# Side-chain changes in a minibinder against a RusA family endonuclease

The target is a RusA family crossover junction endodeoxyribonuclease from Thermogutta sp., a member of a family that cuts four-way DNA junctions.

Target sequence: MSVKSTTQSITIDLPYPPSVNRYWRNVNGRMVLSREGRRYRQAVWDLLFVKRYLFGLGRFSGPVSVSLRIHPPDQRKRDLDNVLKAIFDALQGGGIIQDDVQIREVHAAFAEPVENGKVIVEVSQR

Starting binder sequence: QYSDLAENRSKKQLEDIAERMLEKLAEYRRENGLEDGPDAEEDIDLSEEQYDEVYDEVMRELQ

Here is the predicted structure of the unmutated complex.
Amino acid sequence: MSVKSTTQSITIDLPYPPSVNRYWRNVNGRMVLSREGRRYRQAVWDLLFVKRYLFGLGRFSGPVSVSLRIHPPDQRKRDLDNVLKAIFDALQGGGIIQDDVQIREVHAAFAEPVENGKVIVEVSQR
Amino acid sequence: QYSDLAENRSKKQLEDIAERMLEKLAEYRRENGLEDGPDAEEDIDLSEEQYDEVYDEVMRELQ
Repeated sequence: MSVKSTTQSITIDLPYPPSVNRYWRNVNGRMVLSREGRRYRQAVWDLLFVKRYLFGLGRFSGPVSVSLRIHPPDQRKRDLDNVLKAIFDALQGGGIIQDDVQIREVHAAFAEPVENGKVIVEVSQR
Repeated sequence: QYSDLAENRSKKQLEDIAERMLEKLAEYRRENGLEDGPDAEEDIDLSEEQYDEVYDEVMRELQ
């Protein structure tokens, strides 16, 4: 462990991300964030801002383990890796980690559906 | 800076401050033309400095 941190682990309830088809749009061969994608990113980053500023949760500068409990919004089959990508991007863009390379261990599982869905994310210092 | 508010406040007080932070963020976006719009080619996300500015304003209002 090469970096001192005041935070050993955090747990965050995040909104369930939009599907890949609704998160991005193809504009003349270029992928840009859709309106639904922008709304999701803003909601997540605002939530992480509140968590960071109110509870003193700093960023993790060293290796982390990430654990996800994924509650989809309905019974439809869904790709786990699409959820992972959205969450890792959120953790990096939201200031919890600096770079995806910090993620050295991942545990992820689907759980029972809940209305509107959610993803319970735990990030722990290794 | 990040934990000053939590150290001596109840859960309800923290929830109230969290709501004020979110409301201030919405206000900031309206005042600065940063609200979500039609399909735009560039992000209108807030920078870390803009989040700091909103936080500082909420803190001044709490005094």

The site is mostly helical. It runs from a basic region around target Arg35, Arg38 and Arg41, past Trp45 and Asp46, to a hydrophobic patch of Phe49, Val50, Tyr53, Leu54 and Phe55. The 63-residue binder meets it with three helices and a loop between helices 2 and 3.

All structures and outcomes here are computed, with no binding measured. Each design changes the binder and is compared with the baseline, the best design up to that point.

## 1. Leu25Met

Leu25Met, in helix 2, is predicted to weaken binding. Leucine packs against target Asp46 and Phe49, while methionine keeps Asp46 but trades Phe49 for Val50. Binder Tyr55 also loses Phe49. The flexible, unbranched chain may fit this space less well, and leucine stays.

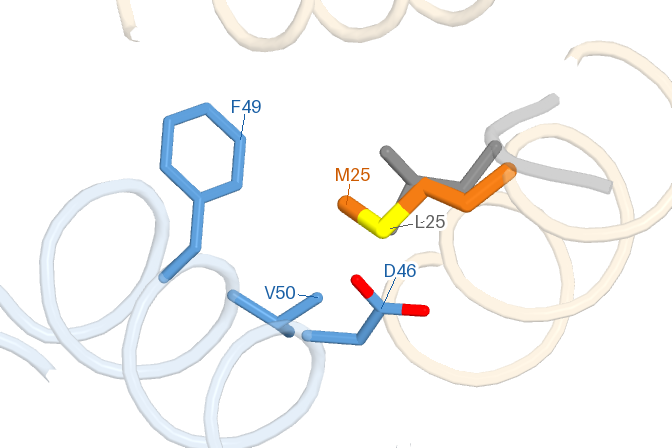
Leu25Met beside target Asp46, Phe49 and Val50, with the old side chain gray, the new one orange and target residues blue. Throughout, dashed lines are the polar contacts of just the one model drawn; a bond that most other predictions lack is treated as absent in the text.

## 2. Asp36Ser

The loop change Asp36Ser ranks worse and is dropped. Aspartate forms salt bridges with target Arg35 and Arg38, whereas neutral serine only rests against Arg38. Packing is gained and lost elsewhere, but the missing negative charge beside these arginines is the likeliest cause.

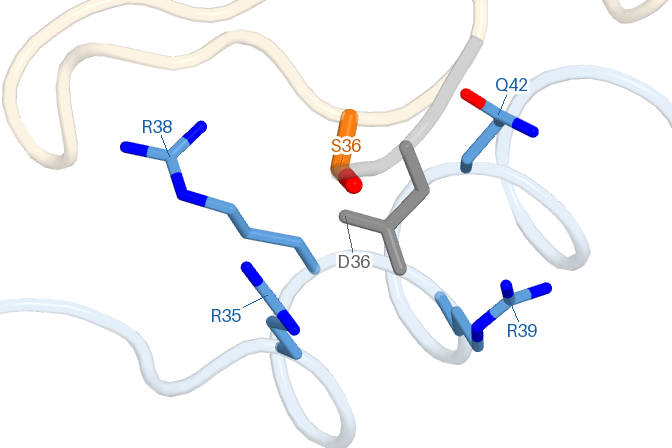
Asp36Ser with target Arg35, Arg38, Arg39 and Gln42.

## 3. Arg29Tyr

Arg29Tyr, in helix 2, is expected to hurt. Arginine's salt bridge with target Asp46 gives way to hydrogen bonds from tyrosine to Gln42 and Asp46. The binder shifts, and its Met21 and Leu25 lose target Phe49. Neutral hydrogen bonds seem a poor substitute for the charge pair, so arginine remains.

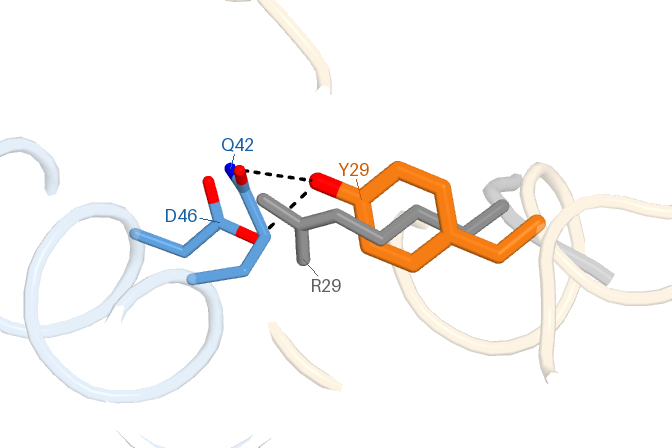
Arg29Tyr with target Gln42 and Asp46, the old binder overlaid on the new pose.

## 4. Ala18Leu

With Ala18Leu in helix 2, the design ranks worse. Alanine only grazes target Val50 and Leu54, while leucine packs against Leu47 and Val50. The added hydrophobic contact does not explain the decline, though crowding is possible. Alanine is kept.

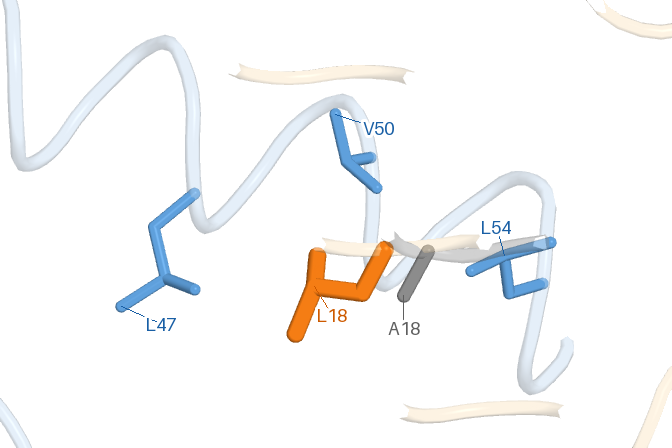
Ala18Leu with target Leu47, Val50 and Leu54.

## 5. Gln1Trp, Leu22Asp and Asp36Pro

Together, Gln1Trp, Leu22Asp and Asp36Pro are predicted to be severely damaging, and the binder can no longer be placed reliably. Terminal Gln1 has no stable target contact to lose. Leu22, in helix 2, packs against target Asp46 and Val50, so aspartate would bring like charges together. Proline removes the loop's salt bridges to target Arg35 and Arg38. The effects cannot be separated, and all are discarded.

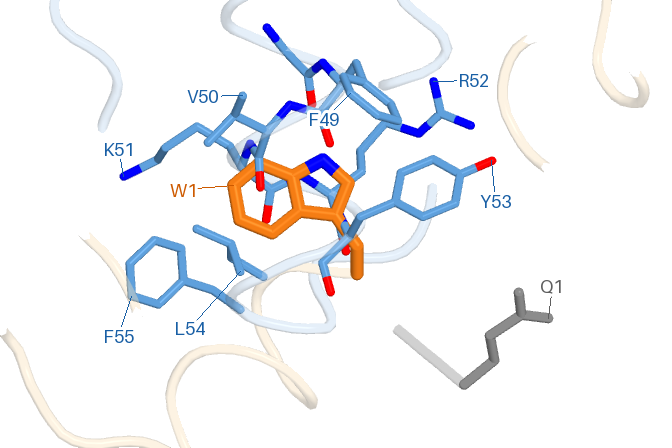
Gln1Trp overlaid on the earlier pose, with target residues Leu48 through Phe55.

## 6. Arg29Asn

Arg29Asn ranks far worse and is rejected. No dependable pose emerges once the short, neutral amide replaces the salt bridge to target Asp46. Taken with the tyrosine result, this suggests that position 29 needs both reach and positive charge.

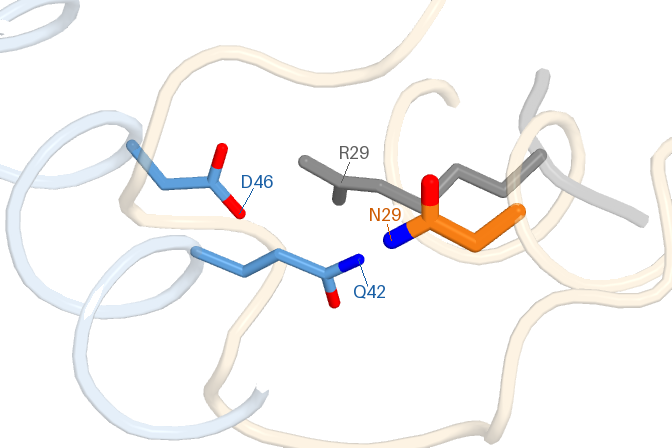
Arg29Asn overlaid on the earlier pose, with target Gln42 and Asp46.

## 7. Leu34Arg

Leu34Arg, in the loop, is predicted to be tolerated, with about the same rank. Neither side chain holds a lasting target contact, which may explain the indifference, although the pose shifts and packing on the hydrophobic patch rearranges. The baseline stands.

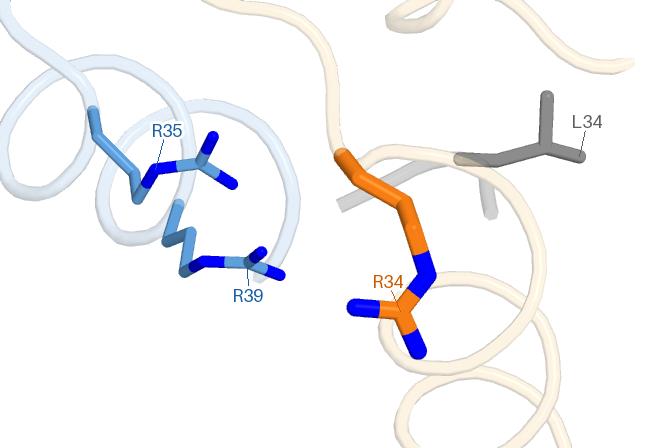
Leu34Arg with target Arg35 and Arg39, the old binder overlaid on the new pose.

## 8. Ala6Ile

Ala6Ile, in helix 1, is predicted to strengthen binding. Alanine scarcely reaches target Leu54, but isoleucine packs against it. Covering this hydrophobic side chain apparently outweighs the loss of packing between binder Tyr2 and target Tyr53. This design becomes the baseline.

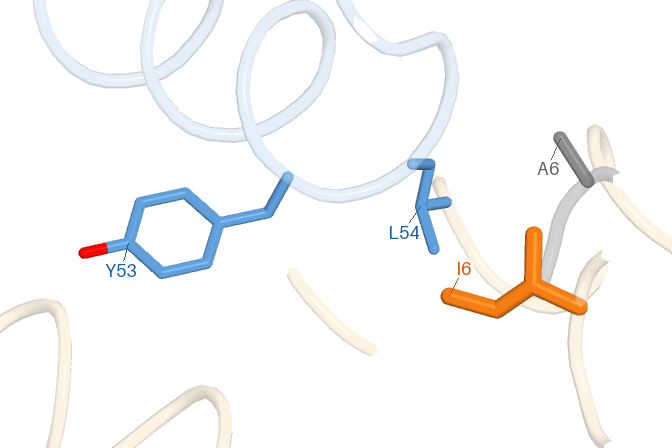
Ala6Ile with target Tyr53 and Leu54, the old binder overlaid on the new pose.

## 9. Met21Asp, Leu22Lys and Tyr51His

Combining Met21Asp, Leu22Lys and Tyr51His is expected to hurt greatly, leaving the pose uncertain. In the baseline, Met21 covers target Phe49, Val50 and Leu54, and Leu22 lies against Asp46 and Val50. Binder Tyr51, in helix 3, hydrogen-bonds to target Asp46 and packs against it and Phe49. Placing charges on a hydrophobic surface is probably costly, and histidine has less reach than tyrosine, but no change is tested alone. None is kept.

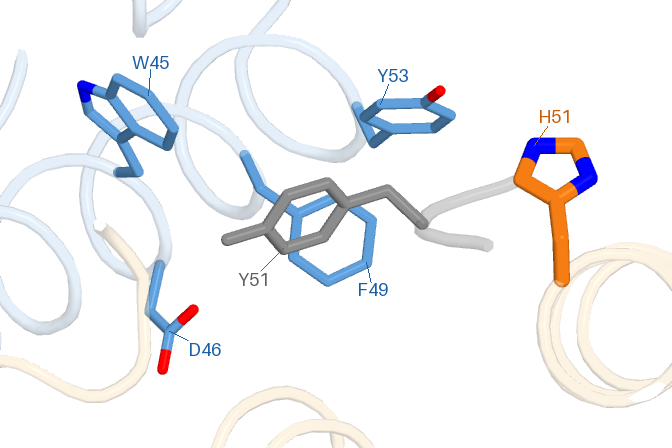
Tyr51His overlaid on the earlier pose, with target Trp45, Asp46, Phe49 and Tyr53.

## 10. Leu25Arg, Pro38Gln and Tyr55Arg

The design carrying Leu25Arg, Pro38Gln and Tyr55Arg ranks far worse and has no credible pose. Leu25 normally packs against target Asp46 and Phe49, and Tyr55, in helix 3, against Phe49 and Tyr53. The loop's Pro38 only brushes target Arg35. Arginines may suit the aromatic patch poorly, and losing proline may loosen the loop. The set is dropped with the cause unresolved.

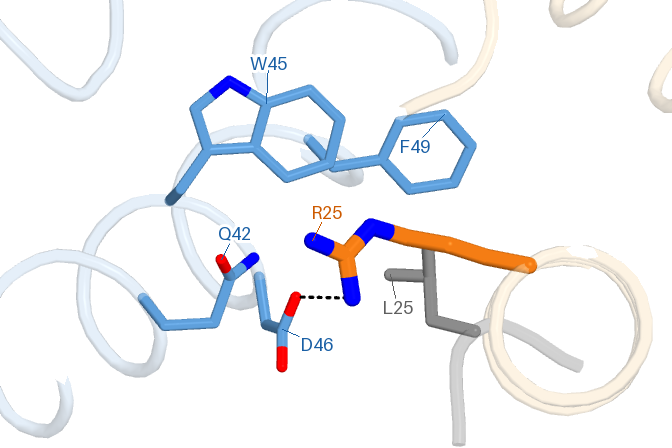
Leu25Arg with target Gln42, Trp45, Asp46 and Phe49.

## 11. Met21Leu

Met21Leu, in helix 2, is expected to help and is carried forward. Both residues pack against target Phe49, Val50 and Leu54, so the contacts do not explain the gain. Leucine may present a similar hydrophobic surface with less flexibility to lose.

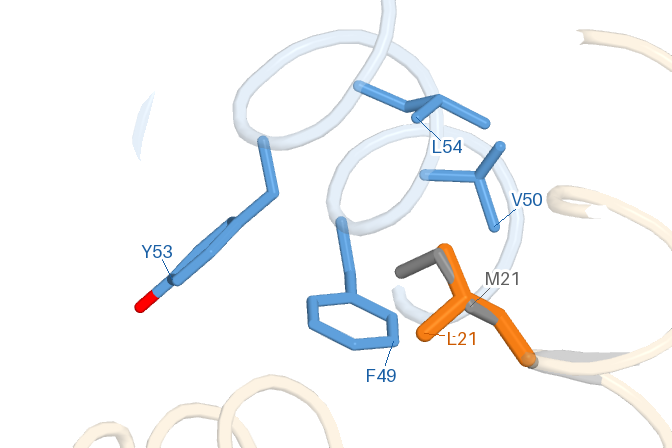
Met21Leu with target Phe49, Val50, Tyr53 and Leu54.

## 12. Asp43Ala, Asp45Lys and Tyr55Phe

As a group, Asp43Ala, Asp45Lys and Tyr55Phe are predicted to be advantageous, and they enter the baseline. In the loop, Asp43 no longer has the salt bridge to target Arg41 seen in the starting design, or any steady contact. Alanine there nestles against target Arg38, Arg41, Gln42 and Trp45. Lys45 gives up aspartate's salt bridge to Arg41, keeps target Trp45 and reaches Gly93. In helix 3, Phe55 retains target Phe49 and Tyr53 and adds Val50.

The backbone of binder Gly37 also gains a hydrogen bond to target Arg38. Closer packing plausibly offsets the lost polar contacts, which include hydrogen bonds to target Tyr53, but no single change can take the credit.

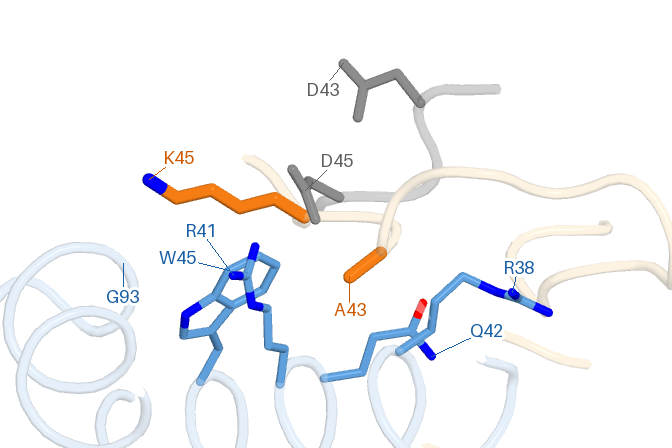
Asp43Ala and Asp45Lys with target Arg38, Arg41, Gln42, Trp45 and Gly93, the old binder overlaid on the new pose.

## 13. Tyr2His

Tyr2His, in helix 1, leaves the ranking essentially unchanged. Histidine packs against target Tyr53, which tyrosine now only skims. This peripheral contact seems to add little, and the change is not adopted.

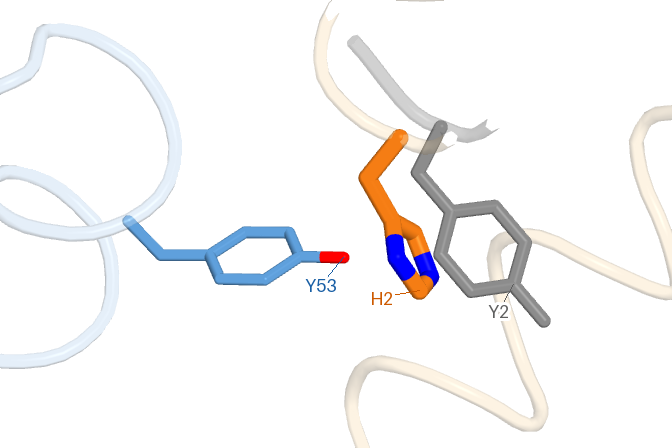
Tyr2His with target Tyr53.

## 14. Tyr2His, Leu25Ile and Glu41Gly

Tyr2His, Leu25Ile and Glu41Gly are jointly predicted to be tolerated, without displacing the baseline. His2 packs against target Tyr53 and hydrogen-bonds to it. Ile25 rests on target Asp46 as leucine does, suggesting that a branched chain of equal size can serve. In the loop, glycine loses glutamate's salt bridge to target Arg30 and its packing on Val32, and makes only glancing contact with Leu33 and Arg38.

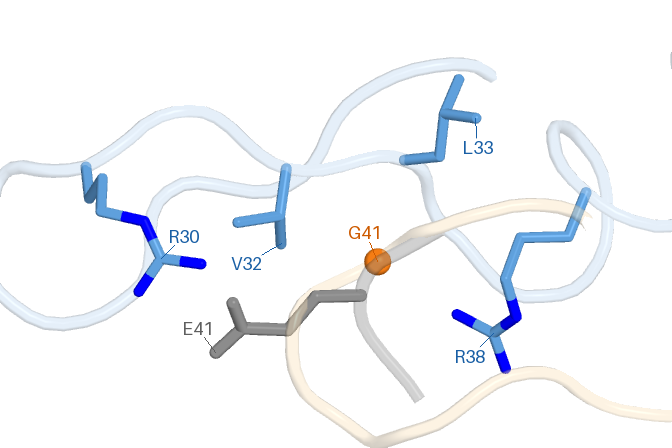
Glu41Gly with target Arg30, Val32, Leu33 and Arg38.

## 15. Glu41Gly

Alone, Glu41Gly also ranks about level with the baseline and is not retained. The salt bridge to target Arg30 disappears, as do backbone hydrogen bonds from binder Gly37 and Ala40. The loop may compensate: binder Glu35 gains a backbone hydrogen bond to target Gln42, and Asp36 pairs with Arg35.

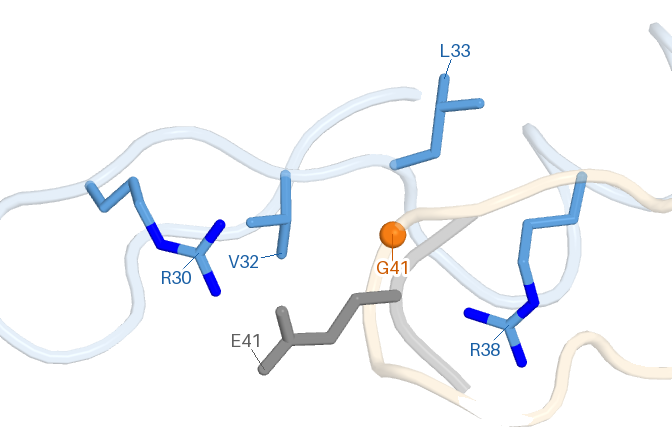
Glu41Gly as a single change, with target Arg30, Val32, Leu33 and Arg38.

## 16. Leu21Lys, Leu25Phe and Leu46Phe

Leu21Lys, Leu25Phe and Leu46Phe together are predicted to weaken binding sharply. Lys21 keeps target Val50 but loses Leu54. Phe25 extends beyond target Asp46 to Phe49 and Val50, while binder Leu22 loses Val50. Loop position 46 stays marginal to target Asp46 with either side chain. A charge on the hydrophobic patch and crowding by the ring at 25 are both possible causes. The changes are discarded.

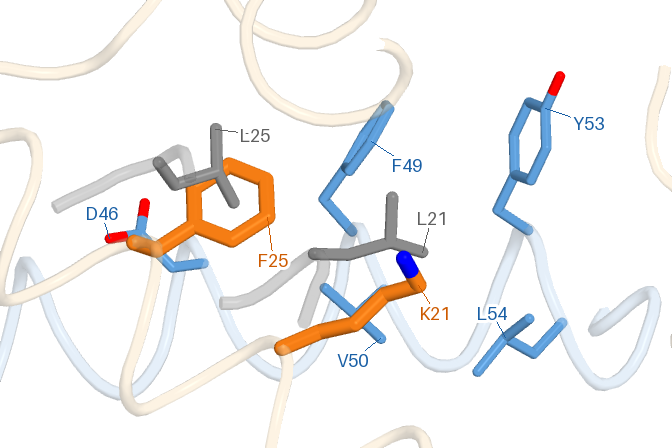
Leu25Phe and Leu21Lys with target Asp46, Phe49, Val50, Tyr53 and Leu54.

## 17. Ala40Gln, Ala43Asn and Lys45Asp

The loop changes Ala40Gln, Ala43Asn and Lys45Asp rank worse as a set and are not kept. Ala40 packs against target Arg38, and its backbone hydrogen-bonds to Arg25 and Arg38. Ala43 lies against target Arg38, Arg41, Gln42 and Trp45. Neither larger amide holds a steady contact. Asp45 keeps target Trp45 and restores the Arg41 salt bridge, but loses Gly93. Small residues may let the loop sit closer, although the individual effects remain unknown.

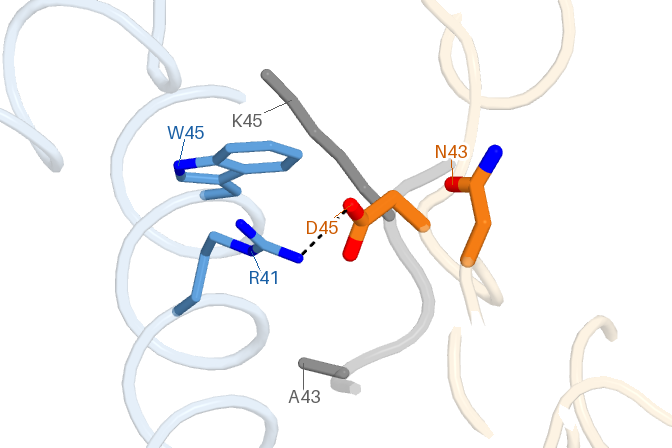
Ala43Asn and Lys45Asp with target Arg41 and Trp45, the old binder overlaid on the new pose.

## The final design and what the target favors

The best design overall is design 12, which carries Ala6Ile, Met21Leu, Asp43Ala, Asp45Lys and Tyr55Phe. It ranks far better than the start, and its interface is predicted with confidence.

Final binder sequence: QYSDLIENRSKKQLEDIAERLLEKLAEYRRENGLEDGPDAEEAIKLSEEQYDEVFDEVMRELQ

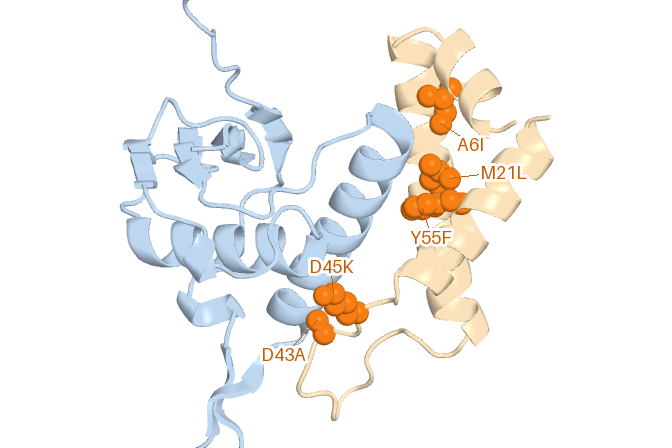
The final complex, with the target pale blue, the binder pale orange and side chains that differ from the start as orange spheres.

The predictions favor a hydrophobic binder face over the target's nonpolar patch. Binder Ile6, Ile17 and Leu21 cover target Leu54, and binder Leu14 meets target Phe55. Binder Leu21 and Leu22 pack against target Val50. In helix 3, binder Tyr51 and Phe55 bring aromatic rings to target Phe49. Position 25 appears to suit leucine or isoleucine, and position 18 prefers alanine to leucine.

Among polar contacts, the predictions favor a long, positive side chain at 29 for target Asp46, which binder Tyr51 also hydrogen-bonds. They favor an acid at 36 facing the arginines around target Arg38. Alanines at 40 and 43 with lysine at 45 also fare well, though that evidence comes from combined changes. Positions 2, 34 and 41 accept the substitutions tried.

The main things to avoid are removing the charge at 29 or 36 and, judging from combined changes, putting charges on the hydrophobic face or enlarging the loop's alanines. An added contact or salt bridge does not by itself improve predicted binding.